# Designing an antibody Fv against ribonuclease VapC

The target is ribonuclease VapC from Pseudomonadota: MVVVDTCGWIEWLIDGALAENFKPWLADTEQLLVPTSIQFELYKWVKRERGEVAALETVAWTEQGKVIALDSNIALLAADLALHYRLSFADAIIYASARQHGAELITADDHFEGLDCVTFFRYTGK

The starting Fv, numbered sequentially along each chain: VH: QVQLQQSGAELVRPGTSVKISCKASGYDLTFLGIGWVKQRPGHGLEWIGDILPYYGYINYNEKFKGKATLTADTSSSTAYMQLSSLTSEDSAVYFCATGLILGTYWGQGTTLTVSS VL: DIQMTQSSSSFSVSLGDRTTITCKASEDSSYGRAWFQQKPGNAPRLLISGTSSLQTGVPSRFSGSGSGKDYTLSITSLQTEDVATYYCQQFGDKFPTFGGGTKLEIK

A model of the two together, with the target as the first chain:
């Protein structure tokens, strides 16, 4: 089971420098967990860049994975992780969602670099 | 791999209707919809509309409301566009397209000729 | 609705030349711009999205740039397979809009 961070989804959506790194994880939808906080970030970003229809299609695409709502168990775990690792609210929710489900977090956000159960891809500057 | 296969060319009389199909493969049509484009010589490319099967949502370009009707059958992975009350102005090549960036994948085109 | 104007309907160009195609939007917007290539008898092909992002499989001799209302597609070493019509596109609140197209021809 994996959670792909918003930056990974966006890299894939724009065919960016790291798109090929994220593609295998996004293609395996049976193993893909989708926190609703990531759906929020994707909808907002795509709507601003491509309009509402494109944003709705992106969210529909994420429904091929298992959508995970923010419940009390995830919220409390996220608070503990935020205190321990000094994560922002959004990052802590994403990380807690992955940890609660025994999933690997796949990301290019260096705030997660070196944390347990995280696969991190670094931008090369191009 | 994503592919879109359209139905063959149509030669029809004015005042009739035609239904063009677009069969999607390589992905689940439920989760990624289909857009339709008209191309006439001298008129470039025009978006007709989009269908998003997951929501049951259809978005039409105002110019094509009442002319085009979009439907989808996710069980057969096929989208359809019906054009009604045909005139010579409807003679064109029609494309279906898909992708999370709309226009990443295209069908081969369907030529419609409306002869008097 | 945002209108996209391509000022030249055709160019005659020599192989190996640098060619620039321009596109002007009627309004400034936050929406990304795309460029499509269409060869005779074929469907359009997406070359560039987000103003400057090359799609996978598009040769590096293609580049896109622009800001405000003015956008360009550049081809730095024109090749025979680049003979085509090029369309700019902008997403809009309602639906995408295309420019009228620019056809490249070989001298």
């Amino acid at each position: 089971m994996v959670v792909v961070d918003t930056c990974g989804w966006i890299e894939w959506l724009i065919d960016g420098a790291l798109a090929e790194n994220f593609k295998p994880w996004l293609a395996d939808t049976e193993q893909l967990l989708v926190p609703t906080s990531i759906q929020f970030e994707l909808y907002k970003w795509v709507k601003r860049e491509r309009g509402e229809v494109a944003a709705l299609e992106t969210v529909a695409w994420t429904e091929q994975g298992k959508v995970i709502a923010l419940d009390s168990n995830i919220a409390l775990l996220a608070a503990d992780l935020a205190l321990h690792y000094r994560l922002s609210f959004a990052d802590a929710i994403i990380y807690a969602s992955a940890r609660q489900h025994g999933a690997e977090l796949i990301t290019a956000d260096d705030h997660f670099e070196g944390l347990d159960c995280v696969t991190f891809f670094r931008y090369t500057g191009k | 791999q994503v592919q879109l296969q359209q139905s063959g060319a149509e030669l029809v009389r004015p005042g009739t209707s035609v239904k063009i199909s677009c069969k999607a493969s390589g992905y689940d049509l439920t989760f990624l919809g289909i857009g339709w484009v008209k191309q006439r010589p001298g008129h470039g490319l025009e978006w007709i509309g989009d269908i998003l099967p997951y929501y049951g949502y259809i978005n039409y370009n105002e110019k094509f409301k009442g002319k085009a009707t979009l439907t989808a059958d996710t069980s057969s992975s096929t989208a359809y566009m019906q054009l009604s009350s045909l005139t010579s102005e409807d003679s064109a090549v029609y494309f279906c397209a898909t992708g999370l960036i709309l226009g990443t994948y295209w069908g081969q085109g369907t030529t419609l000729t409306v002869s008097s | 609705d945002i209108q996209m104007t391509q000022s030249s309907s055709s160019f005659s160009v020599s192989l190996g030349d640098r060619t620039t195609i321009t596109c002007k939007a009627s309004e400034d917007s936050s929406y990304g711009r795309a460029w499509f290539q269409q060869k005779p008898g074929n469907a359009p092909r997406l070359l560039i999205s987000g103003t400057s992002s090359l799609q996978t499989g598009v040769p590096s001799r293609f580049s896109g740039s622009g800001s405000g209302k003015d956008y360009t597609l550049s081809i730095t070493s024109l090749q025979t397979e680049d003979v085509a019509t090029y369309y700019c596109q902008q997403f809009g609140d309602k639906f995408p809009t295309f420019g009228g197209g620019t056809k490249l021809e070989i001298k």

Structures and binding changes alike reflect a model's predictions for each variant, not measurements.

## The CDR1 loops and heavy CDR3

For heavy Y27→M / light Y31→S, the predicted effect on binding is unfavorable compared with the starting design, our first template. Methionine still rests on target W61. In light CDR1, however, tyrosine lay against target R48, R50 and G51, whereas serine only grazes R48, and the pose shifts. The lost ring surface may be responsible.

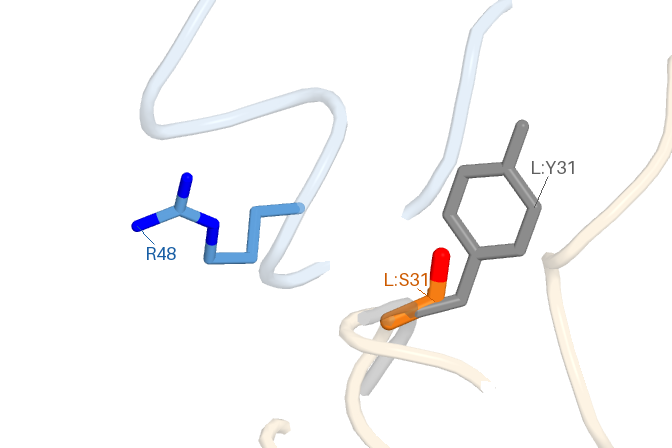
Light Y31→S near target R48, with the old binder laid onto the new pose (old side chain gray, new orange, target blue). Throughout, dashed lines are the polar contacts of just the one model drawn; the description keeps to bonds found in a majority of the models.

The heavy L100→F / heavy L102→K / light S49→N variant is predicted to outperform the template. In heavy CDR3, F100 keeps target W12, L13 and W61 and trades E57 for T58, while K102 forms a new salt bridge with E57. Light framework N49 adds a hydrogen bond to the backbone of target I14. Any of these could contribute, and all three mutations enter the template.

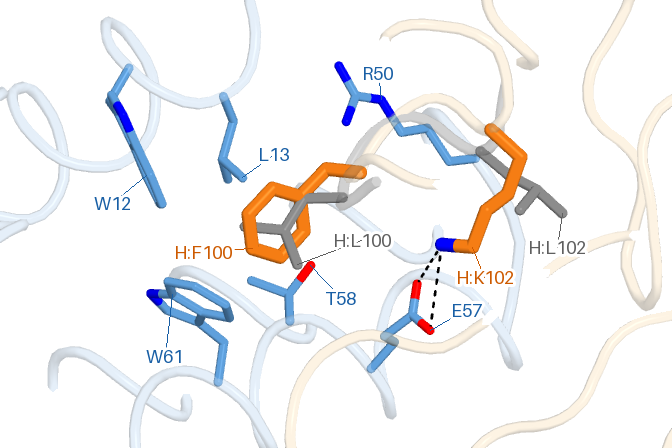
Heavy L100→F / L102→K among target W12, L13, E57, T58 and W61.

## The aromatic residues and their neighbors

Heavy G33→D / heavy L52→R / heavy Y55→F / light Y31→F pushes predicted binding sharply downward. No reliable pose emerges, so only the old contacts offer clues. Heavy G33 hydrogen-bonded through its backbone to target E57, where aspartate could bring charge repulsion. In heavy CDR2, arginine replaces a leucine lying on target V53 and E57. Both tyrosines lose their hydroxyls, which heavy Y55 had apparently used to bond to the backbone of target L56.

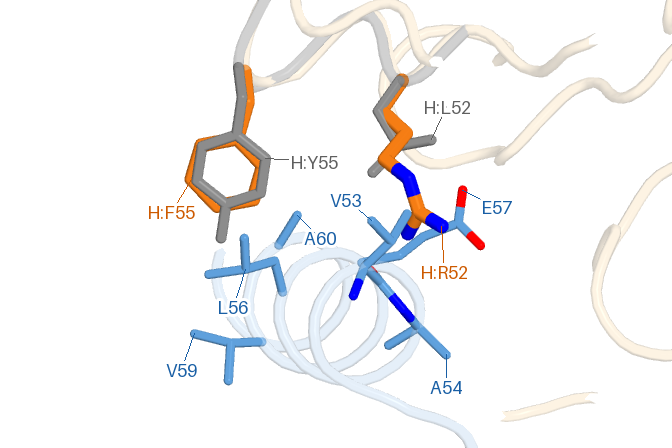
Heavy Y55→F / L52→R near target V53, L56, E57 and A60, laid onto the earlier pose.

Introducing heavy Y55→V / heavy F100→L / light Y31→R / light G92→H greatly weakens modelled binding. The placement is again uncertain. Rings disappear from beside target L56 and A60, from the W12 and W61 patch, and from R50, where light R31 could meet a like charge. Histidine also adds bulk in light CDR3, where glycine skimmed target R50 and G51.

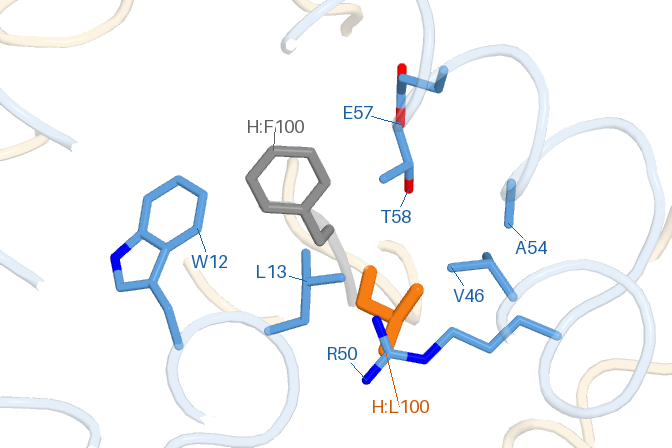
Heavy F100→L near target W12, L13 and T58, laid onto the earlier pose.

Heavy F31→E / heavy Y55→L / light F91→Q / light D93→K merits a look because it severely impairs predicted binding. Without a dependable structure, the cause is conjectural. Glutamate replaces a ring that lay against target W61, Q64 and the acidic E63. The other mutations remove rings from target L56 and R50 and reverse a charge whose backbone bonded to target V53.

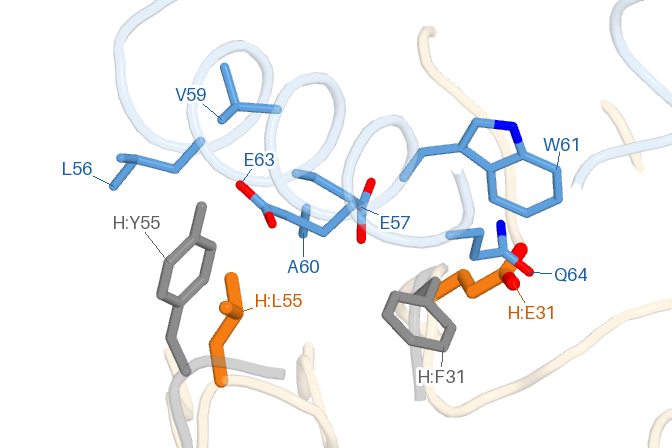
Heavy Y55→L / F31→E near target L56, A60, W61 and E63, laid onto the earlier pose.

Heavy Y27→W / heavy Y54→E / heavy I101→V is expected to make binding much weaker. The complex cannot be modelled with confidence. Heavy Y54 covered target A60 and E63, so glutamate plausibly swaps packing for repulsion. The larger ring beside target W61 and the shorter side chain beside R50 may also matter.

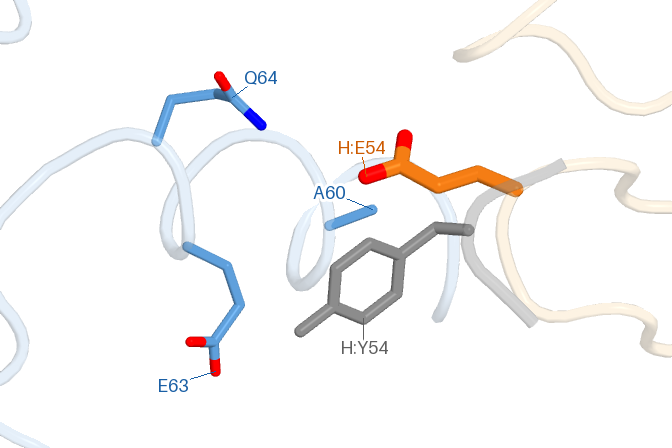
Heavy Y54→E near target A60, E63 and Q64.

For heavy Y54→F / light N49→W, the predicted effect is strongly unfavorable. No trustworthy pose results. Phenylalanine retains a ring for target A60 but offers E63 no hydroxyl. Tryptophan is far bulkier than the asparagine that bonded to the backbone of target I14, and may not fit there.

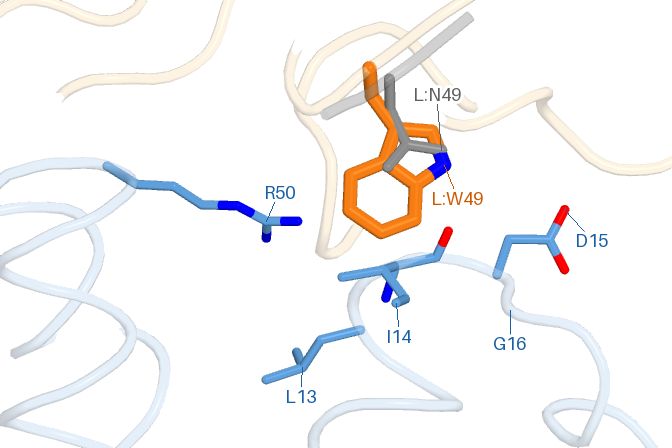
Light N49→W near target L13, I14 and D15, laid onto the earlier pose.

The heavy F31→L / heavy Y55→F / light F91→Y variant falls far short of the template in predicted binding. Heavy L31 touches target A60 and Q64 but loses W61 and E63. Heavy F55 gives up the hydrogen bond to target L56 while reaching V59, and light Y91 stays on R50. Heavy F100 also leaves target W12, T58 and W61, suggesting a broader loss of nonpolar packing.

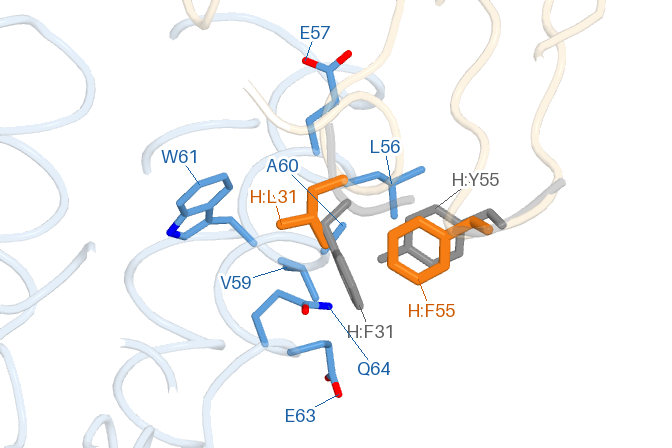
Heavy Y55→F / F31→L near target L56, V59, A60, W61 and Q64.

Heavy L32→I / light Q55→Y / light G92→D drives modelled binding steeply down. The branched isoleucine in heavy CDR1 keeps target W61 but loses E57, and nearby heavy Y27 slips off W61. Light Y55, in CDR2, and light D92 make no lasting contact where their predecessors brushed the target. A disturbed heavy CDR1 is one possible explanation.

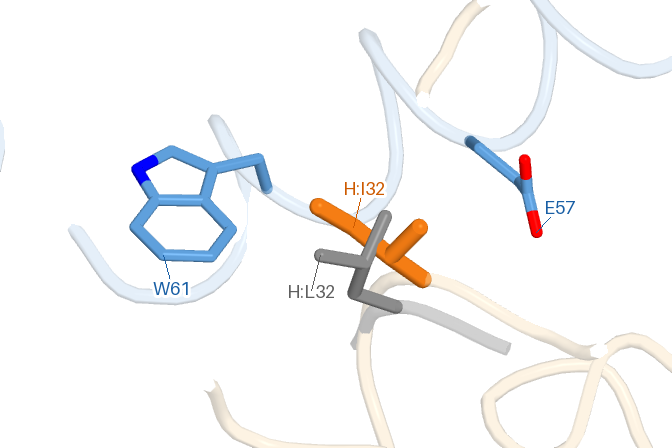
Heavy L32→I beside target E57 and W61.

Introducing heavy Y54→H / heavy Y55→F / light S30→D greatly weakens predicted binding. Histidine touches target A60 and gains a hydrogen bond to E63, but heavy F55 and light D30 lose bonds to the backbones of target L56 and R48, respectively. Heavy Y27 and L32 both leave target W61, which may outweigh the new bond. The template therefore still carries only heavy F100, heavy K102 and light N49 as mutations.

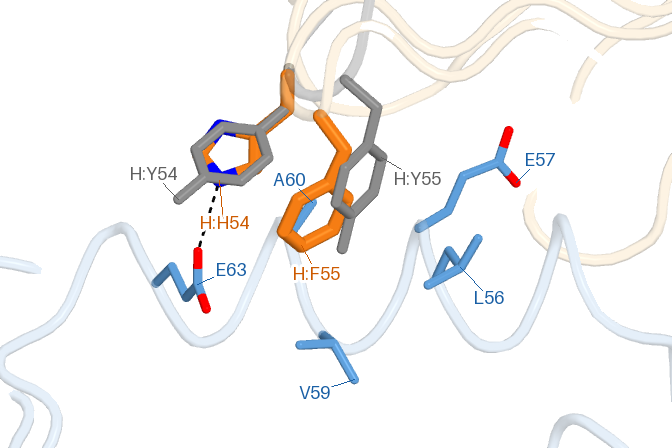
Heavy Y55→F / Y54→H near target L56, A60 and E63.

## Around target E57

Heavy G33→A / heavy G99→S merits a look because it improves predicted binding. Alanine keeps the backbone hydrogen bond to target E57 and adds packing against it, while the CDR3 serine lightly touches A54 and E57. The pose shifts: heavy D50 and Y57 gain target V53 and L56, respectively, and heavy L32 loses E57 and W61. Small side chains may fill space here without crowding the helix. Both mutations join the template.

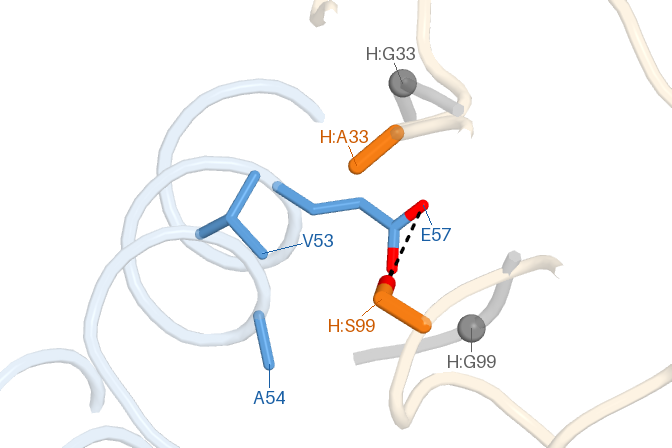
Heavy G33→A / G99→S near target V53, A54 and E57, with the old binder laid onto the new pose.

Heavy A33→R / heavy I101→F / light S53→G is expected to make binding far weaker. Despite its opposite charge, arginine only rests against target E57 and V53, and the backbone hydrogen bond disappears. Heavy F101 keeps target L13 but trades E57 for R50, while glycine in light CDR2 forfeits a hydrogen bond to target E49. The pose moves and heavy F31 leaves target A60 and W61, perhaps because of the added bulk.

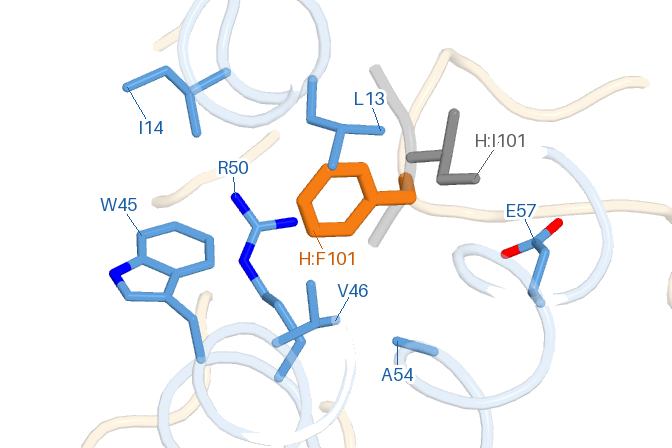
Heavy I101→F among target L13, R50 and E57.

## The helix from target L56 to Q64

For heavy F31→Y / light S30→D, the predicted effect is about neutral. Tyrosine reproduces the packing on target A60, W61 and Q64 and the backbone hydrogen bond to W61, so its hydroxyl appears to add little. Light D30 gains a backbone hydrogen bond to target R48, but heavy K102 loses one to L13. The template is unchanged.

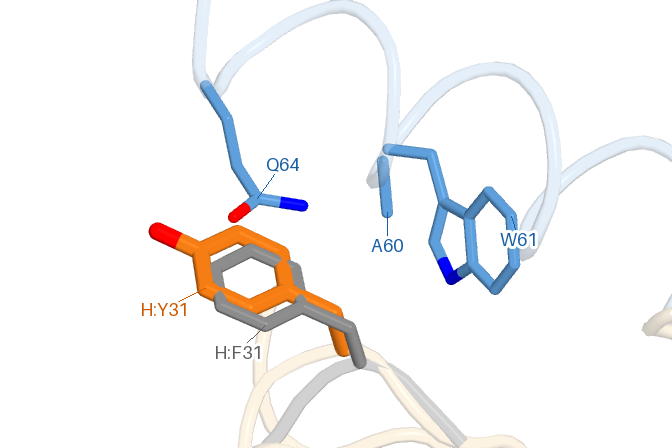
Heavy F31→Y against target A60, W61 and Q64.

The heavy F31→Y / heavy Y55→F / heavy T104→D / light S29→T variant is predicted to outperform the template. Heavy Y31 keeps target A60, Q64 and the bond to W61, though not the W61 packing. Heavy F55 extends from target L56 and A60 to V59. Neither heavy D104, in CDR3, nor light T29, in CDR1, makes steady contact. Hydrogen bonds appear from heavy Y27, Y54 and S99 to target Q64, E63 and R50, respectively.

Y55→F previously accompanied large predicted losses, but this template's Y55 had already lost its bond to target L56, so the hydroxyl may have become dispensable. No mutation is isolated, and all four are carried forward.

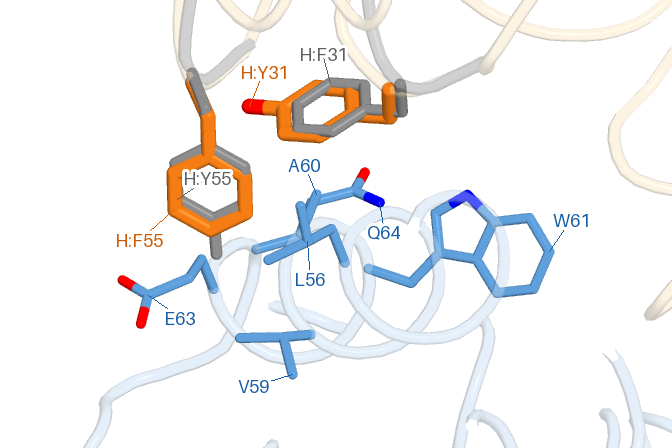
Heavy F31→Y / Y55→F along target L56, V59, A60, W61 and Q64.

Heavy Y31→L / heavy F100→L pushes predicted binding downward. L31 keeps target A60 and Q64 but drops the backbone bond to W61, and L100 touches target E57 instead of R50. Heavy Y27, Y54 and S99 lose hydrogen bonds to target Q64, E63 and E57, respectively. The rings may help position the surrounding loops.

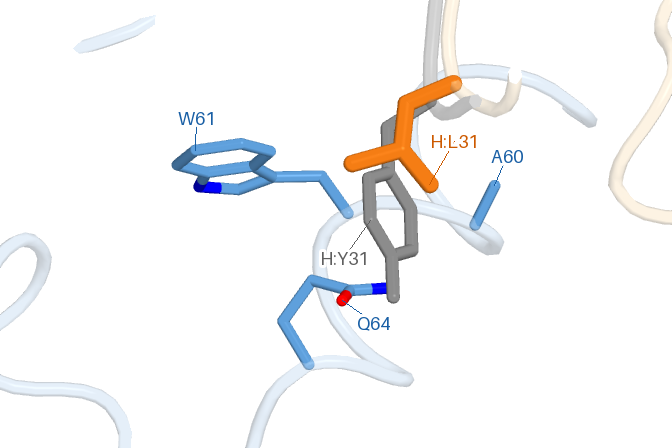
Heavy Y31→L near target A60, W61 and Q64.

Introducing heavy Y27→V / heavy L32→D / heavy I101→M / light Y31→N greatly weakens modelled binding. Valine abandons target W61 and Q64, and asparagine only skims target K47 and R48, where tyrosine packed. Heavy D32 bonds to target W61 but sits close to the like-charged E57. Methionine preserves isoleucine's contacts, so lost rings and repulsion seem likelier causes.

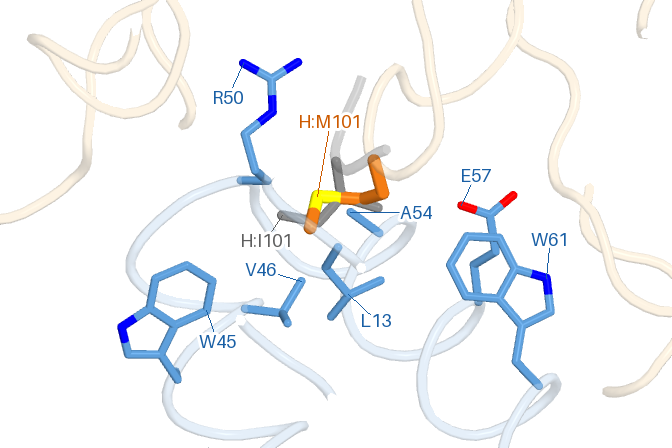
Heavy I101→M among target L13, V46, R50, A54 and W61.

## The whole interface

The best design carries heavy F31→Y / G33→A / Y55→F / G99→S / L100→F / L102→K / T104→D and light S29→T / S49→N. Its interface is confidently modelled, and it is predicted to bind far better than the start.

Its sequence is: VH: QVQLQQSGAELVRPGTSVKISCKASGYDLTYLAIGWVKQRPGHGLEWIGDILPYFGYINYNEKFKGKATLTADTSSSTAYMQLSSLTSEDSAVYFCATSFIKGDYWGQGTTLTVSS VL: DIQMTQSSSSFSVSLGDRTTITCKASEDTSYGRAWFQQKPGNAPRLLINGTSSLQTGVPSRFSGSGSGKDYTLSITSLQTEDVATYYCQQFGDKFPTFGGGTKLEIK

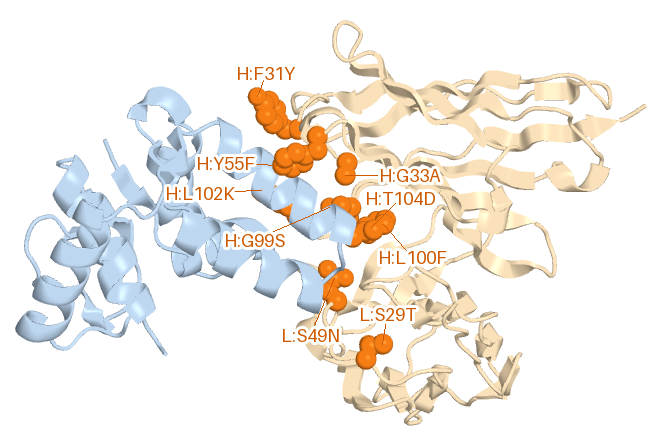
The final complex, with the target pale blue, the binder pale orange and side chains that differ from the start as orange spheres.

Because mutations always came in groups, individual preferences remain inferences. The predictions favor aromatic rings at heavy 27, 31, 54 and 55 along the target helix from L56 to Q64, with tyrosines at 27 and 54 supplying hydrogen bonds. Beside target E57, they favor small residues at heavy 33 and 99.

In heavy CDR3, the favored arrangement is phenylalanine at 100 against target R50, isoleucine at 101 among target L13, V46, A54 and W61, and lysine at 102 lying on target W12, L13 and W61. The light chain covers target K47 to G51, with rings at 31 and 91, a hydrogen bond from S53 to target E49, and a salt bridge from D93 to target K47.

The predictions argue against replacing these rings with smaller side chains, adding bulk at heavy 33 or light 49, and placing acids at heavy 31, 32, 33 or 54, close to target E57 and E63.